# A nanobody against an acetyltransferase, mutation by mutation

The starting design is a 117-residue nanobody modelled against a largely helical surface of an acetyltransferase from Gammaproteobacteria.

Target sequence, possibly one domain of the protein: MVRAVEIKEALVTYQAIHHPMEKMFTVVLDQGHEAKVTYSQQGMVLHLDYSEVPEALRGKGYGGTMMEAVLHAIEQEGFKVVPECSYIKHYMDTHKDWAHLRAS

Starting nanobody: QVQLQESGGGLVQPGGSLRLSCAASGFSISTYGMRWYRQAPGEEREFVAFINIDGSVTNYADSVKGRFTISRDNGKNTLYLQMNSLKPEDTAVYFCVAIDLAGVRSWGQGTQVTVSS

A model of the two together, with the target as the first chain:
Amino acid sequence: MVRAVEIKEALVTYQAIHHPMEKMFTVVLDQGHEAKVTYSQQGMVLHLDYSEVPEALRGKGYGGTMMEAVLHAIEQEGFKVVPECSYIKHYMDTHKDWAHLRAS
Amino acid sequence: QVQLQESGGGLVQPGGSLRLSCAASGFSISTYGMRWYRQAPGEEREFVAFINIDGSVTNYADSVKGRFTISRDNGKNTLYLQMNSLKPEDTAVYFCVAIDLAGVRSWGQGTQVTVSS
């Protein structure tokens, strides 16, 4: 008899919202805080030039959370990336799961 | 329950072709981005190919570009990987993955591909 009730706490998932007019992606984080990534665009290539995690949330892994959400949205929308922001470049250099998004 | 089941793997000679299938059950792939990954013994899983929800966007790992083609048939709820010009280094277990809008991944069980003379 299977009576085990596994109460899974919902994993908090973070979704990037694309703001094409402002040339940025935002990710709502905890307590109303928001990360952002801005870009300039050349055709289907996004030059990711700035990223920000609010100071209150720095050092807690939210940079990775921001990057996963933003790169997922970029992949779905069919863009390629030039990571001009040093944080983003380092993230993509160390997370090969996203290497296919780099513009050649 | 949400399930992905790969099939079509097997033993093939170098230069040969295989077509992998990934049948989904318990959900519709029509609202999911889809990927193929592979894993050789003793190695980490490696990205192979991506296709977006409507098939308008595809991406490939450099090691397979020009040889592999990802496609989807949402009406049959199935993802495909056509593999041509196979090489011994393509030997791996191949997994399909469904990715929802939040980036949450559901993995298949894998199918073995062996390229050997």
């Amino acid at each position: 008899m299977v009576r085990a009730v596994e109460i899974k706490e919902a994993l908090v998932t973070y979704q990037a919202i694309h703001h094409p007019m402002e040339k940025m992606f935002t990710v709502v984080l905890d307590q109303g805080h928001e990360a952002k990534v801005t870009y300039s665009q050349q055709g289907m290539v996004l030059h990711l030039d700035y990223s920000e995690v609010p100071e209150a949330l720095r050092g807690k892994g939210y940079g990775g959370t921001m990057m996963e959400a933003v790169l997922h949205a970029i992949e779905q929308e069919g863009f390629k990336v030039v990571p001009e922001c040093s944080y983003i470049k380092h993230y993509m250099d160390t997370h090969k799961d996203w290497a296919h998004l780099r513009a050649s | 329950q949400v399930q992905l089941q790969e099939s079509g793997g097997g033993l093939v000679q170098p230069g040969g072709s295989l077509r992998l299938s990934c049948a989904a059950s318990g959900f519709s792939i029509s609202t999911y981005g889809m990927r193929w990954y592979r894993q050789a013994p003793g190695e980490e899983r490696e990205f192979v190919a991506f296709i977006n929800i409507d098939g308008s966007v595809t991406n490939y790992a450099d090691s397979v570009k020009g040889r592999f083609t990802i496609s989807r048939d949402n009406g049959k709820n199935t993802l495909y990987l056509q593999m041509n010009s196979l090489k011994p280094e393509d030997t791996a277990v191949y997994f399909c993955v469904a990715i929802d809008l939040a980036g949450v991944r559901s993995w298949g069980q894998g199918t073995q591909v062996t390229v050997s003379s």

Residues are numbered sequentially along each chain, without an antibody numbering scheme. All structures, and all judgments of whether a mutation strengthens, weakens or maintains binding, come from computation rather than experiment.

In the nanobody's CDR1, R35 forms salt bridges with target E75 and D97. In CDR2, F50 rests on target E75 and Q76, N52 hydrogen-bonds to the Q76 backbone, and V57 and N59 meet target G78 and H100, respectively. CDR3 engages target H72 through I99 and the backbones of D100 and L101, while its R105 pairs with target D97. From the framework, Y37 hydrogen-bonds to target D97, F47 lies against target H100, and K65 sits near the similarly charged target K80. This design is the current lead at the outset.

## 1. F50Y

The F50Y mutant is predicted to bind much more weakly than the starting design. The original CDR2 phenylalanine lies against target E75 and Q76, whereas the tyrosine mutant cannot be placed reliably on the target. Tyrosine adds only a hydroxyl group, which suggests that the ring's tip has little spare room or no suitable hydrogen-bond partner.

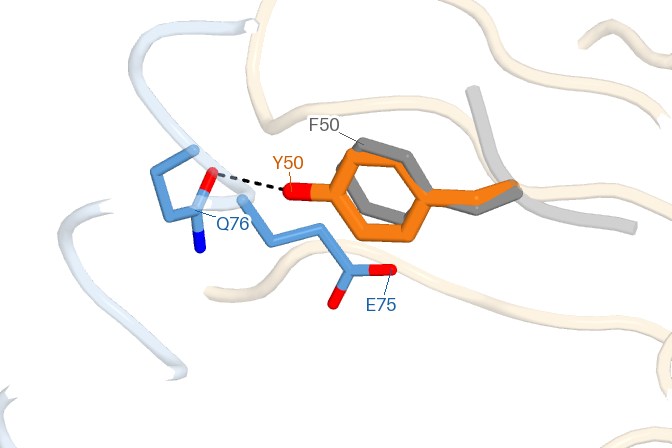
F50Y beside target E75 and Q76, with the old side chain in gray, the new one in orange and target residues in blue. The close-ups each come from a single predicted structure, whose polar contacts are dashed; a bond that most other predictions lack is treated as absent in the text.

## 2. G33L+N59R+R105S

In silico, G33L+N59R+R105S underperforms the current lead by a wide margin. Originally, G33 grazes target Q76, N59 rests on target H100, and R105 forms a salt bridge with target D97. No convincing complex emerges for the mutant. Added bulk in CDR1 and CDR2 or the lost charge pair could be responsible, but these effects cannot be separated here.

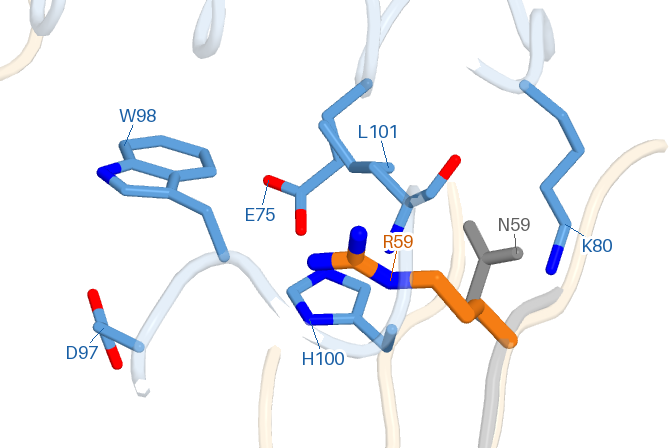
N59R, overlaid on the earlier design's pose, near target E75, K80, D97 and H100.

## 3. I53S

I53S is predicted to bind more weakly than the current lead. This CDR2 isoleucine only brushes target Q76, yet serine leaves the binding geometry uncertain. So marginal a contact does not explain the loss; the isoleucine may instead help support its own loop.

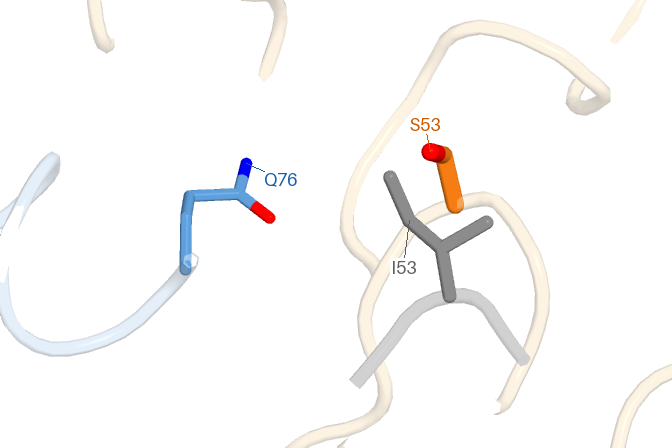
I53S with target Q76.

## 4. D100N

D100N performs about the same as the current lead in silico and is not kept. The CDR3 aspartate hydrogen-bonds through its backbone to target H72. With asparagine, similar in shape but neutral, the nanobody shifts and this position has no persistent target contact. Neither the charge nor that hydrogen bond appears indispensable.

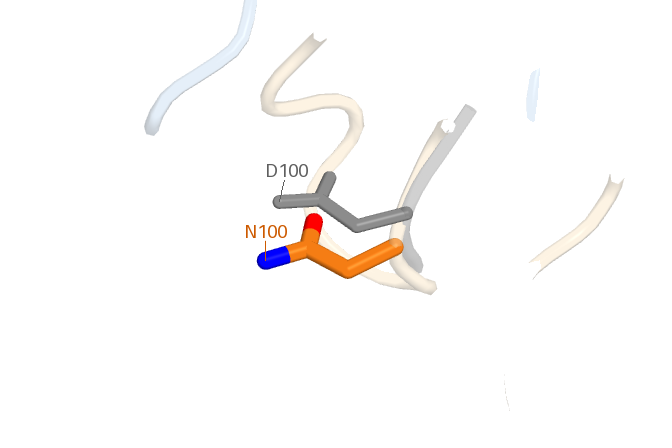
D100N, with no target residue close enough to be drawn.

## 5. R35S+L101F+R105L

Much weaker binding is predicted for R35S+L101F+R105L. It removes the arginines that pair with the target's acidic patch, R35 with E75 and D97 and R105 with D97. It also enlarges nanobody L101, whose backbone bonds to target H72. The mutant has no dependable placement. Lost charge complementarity is a plausible cause, although the phenylalanine may contribute.

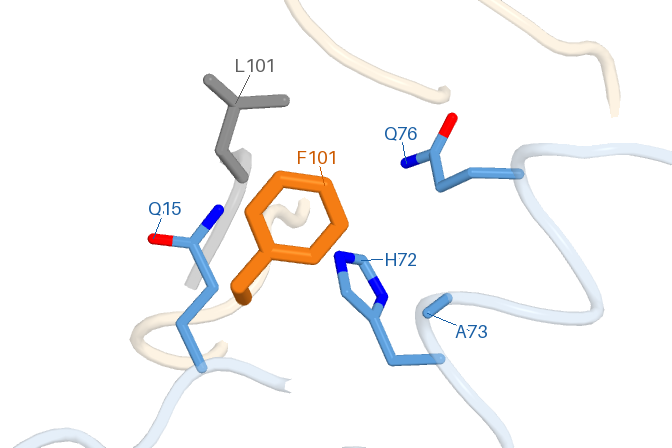
Nanobody L101F, overlaid on the earlier design's pose, near target Q15, H72, A73 and Q76.

## 6. G33N+N59G+L101N

The combination G33N+N59G+L101N falls far below the current lead in silico. In the lead, G33 is just within reach of target Q76, N59 lies on target H100, and the nanobody's L101 backbone bonds to target H72. The new contacts cannot be assigned with confidence. Glycine removes a packing side chain and asparagine makes position 101 polar, but no individual mutation can be blamed.

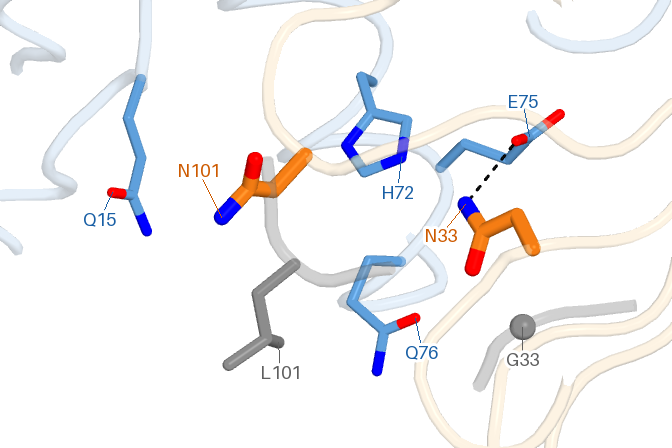
Nanobody L101N and G33N with target Q15, H72, E75 and Q76.

## 7. A102H

A102H is expected to weaken binding greatly. The small CDR3 alanine lightly touches target T13 and Y14, and with histidine the model finds no well-defined complex. A larger, polar ring may be hard to accommodate where this loop approaches the target.

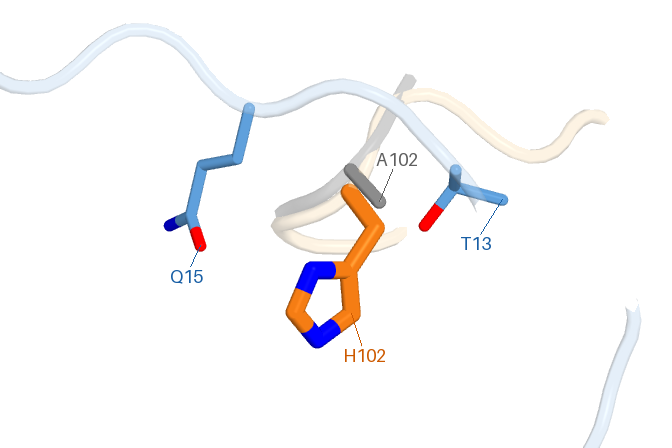
A102H near target T13 and Q15.

## 8. N52V

With N52V, the nanobody strongly underperforms in silico. N52 in CDR2 hydrogen-bonds to the backbone of target Q76, while the mutant's position on the target is unresolved. Valine's branched hydrocarbon side chain cannot form hydrogen bonds, so it probably leaves a polar backbone group without a partner.

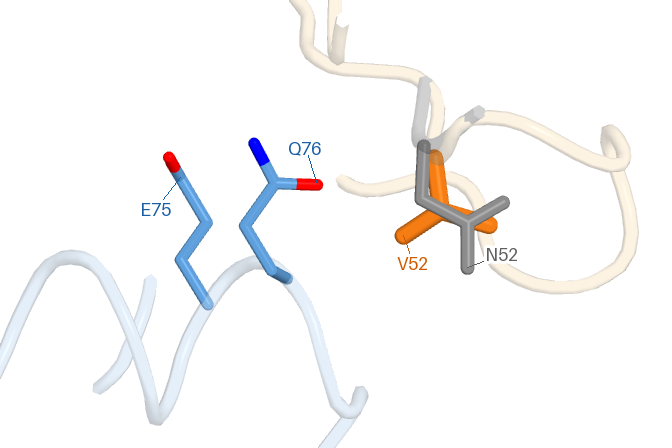
N52V, overlaid on the earlier design's pose, beside target E75 and Q76.

## 9. G33Y+F50S+G103Q

G33Y+F50S+G103Q is predicted to bind far more weakly than the current lead. G33 and G103 originally skim target Q76 and H72, respectively, and F50 covers target E75 and Q76. The mutant yields no trustworthy arrangement. It loses an aromatic packing surface and adds bulk where there were no side chains, and either change could disturb the fit.

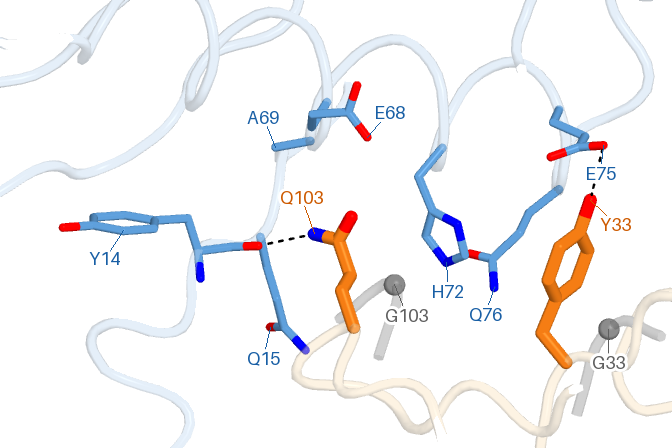
G103Q and G33Y among target residues including Q15, A69, H72 and Q76.

## 10. N59R

On its own, N59R causes a large drop in predicted binding. The CDR2 asparagine sits against target H100, but the arginine mutant cannot be positioned with any certainty. Its long, positive side chain may crowd the site or be repelled by nearby target K80. This mutation could be enough to account for mutant 2, though that does not clear the mutations accompanying it there.

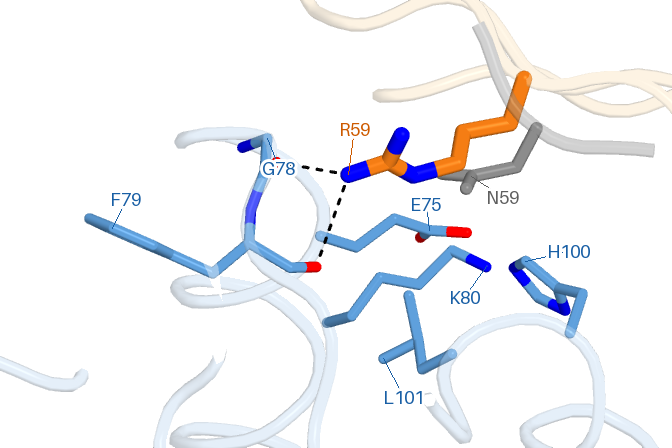
N59R near target E75, G78, K80 and H100.

## 11. F50I+V57L+V104I

The mutant F50I+V57L+V104I underperforms severely in silico. In the lead, F50 contacts target E75 and Q76, V57 fits against target G78, and V104 grazes target T13. All the replacements remain hydrophobic, yet no reliable binding mode is found. Shape therefore seems to matter at one or more of these positions, beyond hydrophobicity alone.

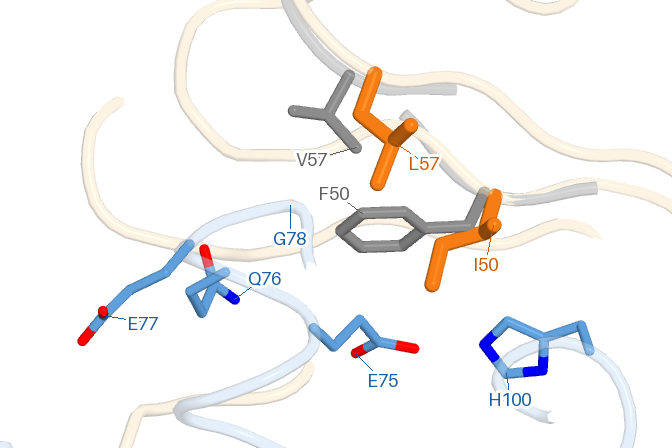
F50I and V57L with target E75, Q76, E77, G78 and H100.

## 12. R35W

Predicted binding is much weaker with R35W. The CDR1 arginine bridges to target E75 and D97, and the tryptophan mutant has no clear docking position. A rigid, neutral ring cannot replace those salt bridges. Together with mutant 5, this suggests that the acidic patch favors a flexible, positively charged partner.

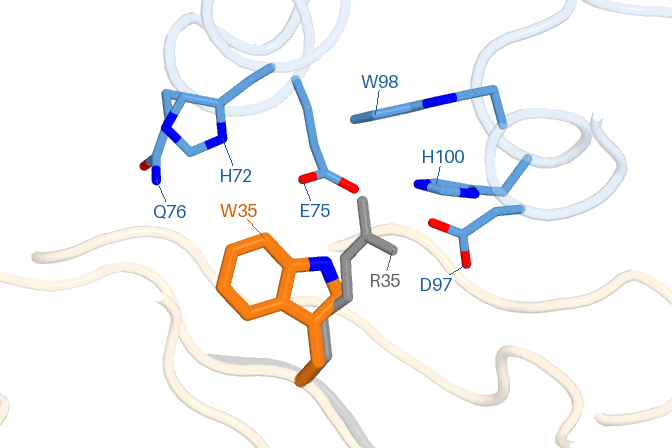
R35W, overlaid on the earlier design's pose, near target H72, E75, D97 and W98.

## 13. D100S

D100S is predicted to bind more tightly and becomes the current lead. Serine makes the same backbone hydrogen bond to target H72 as aspartate, so the contacts do not explain the gain. Removing a negative charge near an acidic surface might help, but neutral asparagine brought no benefit in mutant 4. Serine's smaller size or its effect on CDR3 conformation may also matter.

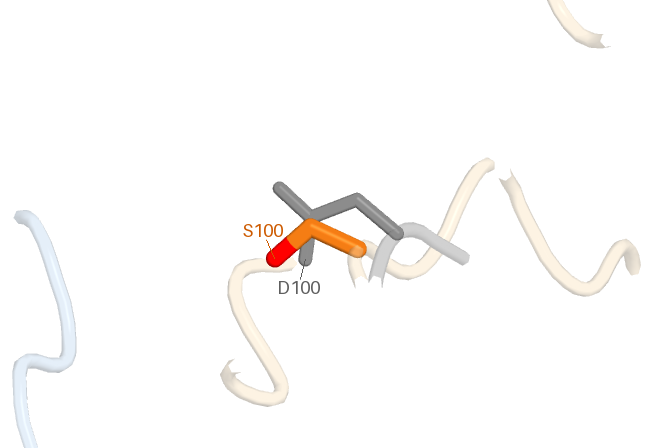
D100S, with no target residue near enough to be shown.

## 14. G33N+A102P+V104R

Added to D100S, G33N+A102P+V104R outperforms the current lead in silico, and all these mutations are carried forward. Where G33 only brushed target Q76, N33 hydrogen-bonds to it. A102 had glancing contact with target Y14 and Q15, whereas P102 nestles against target Q15, A69 and H72. V104 had no lasting contact, but R104 lies along target K8 and A10 and hydrogen-bonds to the K8 backbone.

The nanobody also shifts. Its R35 gains a hydrogen bond to the target D97 backbone, and its L101 settles on target T13. In exchange, F50 leaves target Q76, and both I99 and S100 lose their contacts with target H72.

Proline may stiffen CDR3 while supplying a packing surface, and arginine has the reach to engage the target's loop, but the credit cannot be divided. G33N also appeared in mutant 6, so it does not guarantee a gain.

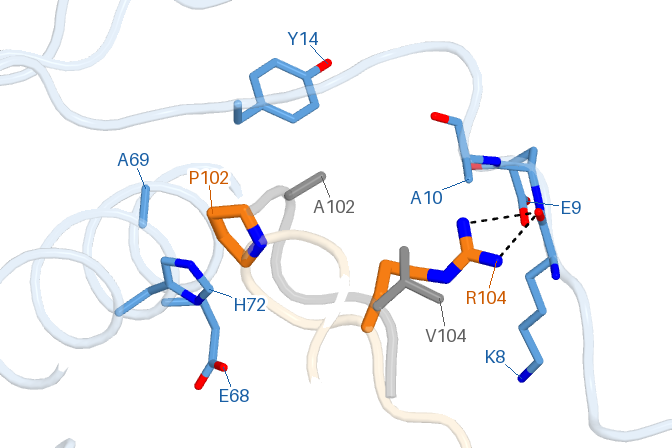
A102P and V104R, with the old binder overlaid on the new pose, near target K8, A10, A69 and H72.

## 15. V57T+L101A+R104V

Relative to the current lead, V57T+L101A+R104V is predicted to bind much more weakly. T57 retains the contact with target G78, and A101 still meets target T13. Returning to valine at 104 replaces the hydrogen bond and packing at target K8 and A10 with a contact to target L11. Nanobody R35 also loses its bond to the target D97 backbone. The missing hydrogen bonds offer a likely explanation, although a more polar residue at 57 or a smaller one at 101 could add to the cost.

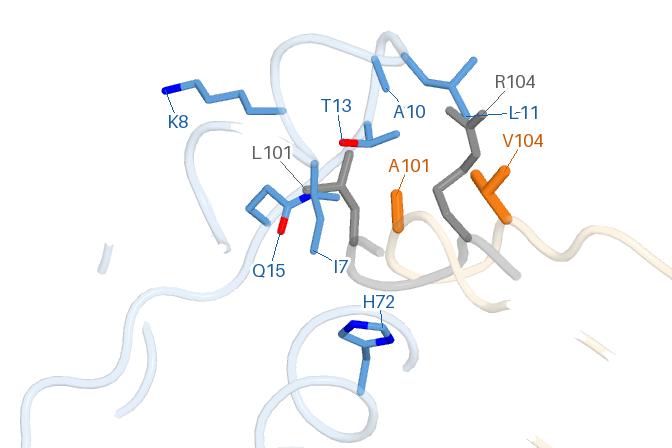
Nanobody L101A and R104V with target K8, A10, L11 and T13.

## 16. F50N

F50N greatly underperforms the current lead in silico. F50 now rests on target E75, and replacing its ring with a small amide leaves the complex poorly defined. As with tyrosine, and the combinations containing serine or isoleucine, the result suggests that this site favors phenylalanine's particular size and flat, nonpolar shape.

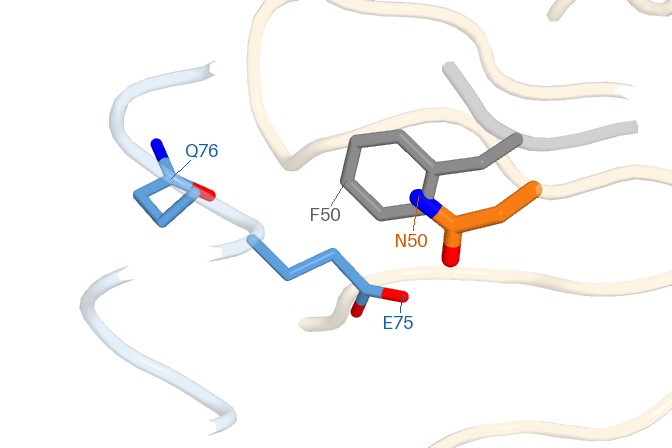
F50N beside target E75 and Q76.

## The final design and what the target favors

The best design is mutant 14, which carries G33N+D100S+A102P+V104R. It is predicted to bind much more tightly than the starting design, with moderate confidence in the modelled interface.

Final nanobody: QVQLQESGGGLVQPGGSLRLSCAASGFSISTYNMRWYRQAPGEEREFVAFINIDGSVTNYADSVKGRFTISRDNGKNTLYLQMNSLKPEDTAVYFCVAISLPGRRSWGQGTQVTVSS

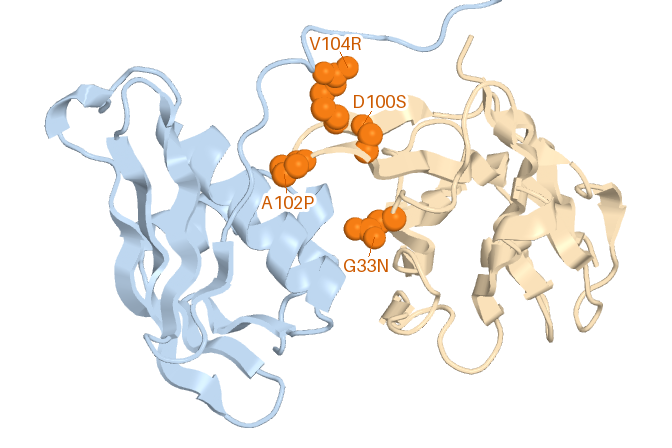
The whole final complex, with the target in pale blue, the nanobody in pale orange and side chains that differ from the start as orange spheres.

The predictions favor preserving the residues around the target's E75, Q76, D97 and H100. On the nanobody, this means positive R35 opposite the acidic patch, phenylalanine at 50, and compact amides at 52 and 59, which in the final model hydrogen-bond to the backbones of target Q76 and H100. Isoleucine is preferred to serine at 53. The framework aromatics Y37 and F47 and the CDR2 residue V57 also supply contacts, though none is tested alone.

The predicted gains lie mainly in CDR3. They favor small, neutral serine at 100 and, as a set, proline at 102 against target Q15, A69 and H72, arginine at 104 reaching the target K8 backbone, and CDR1 asparagine at 33 bonding to target Q76. In this arrangement, nanobody L101 provides a nonpolar contact with target T13.

The predictions argue against removing the charge at 35, altering the ring at 50, giving up the hydrogen bond at 52, or placing arginine at 59 or histidine at 102. Even a chemically conservative mutation can be costly where the modelled surfaces already meet.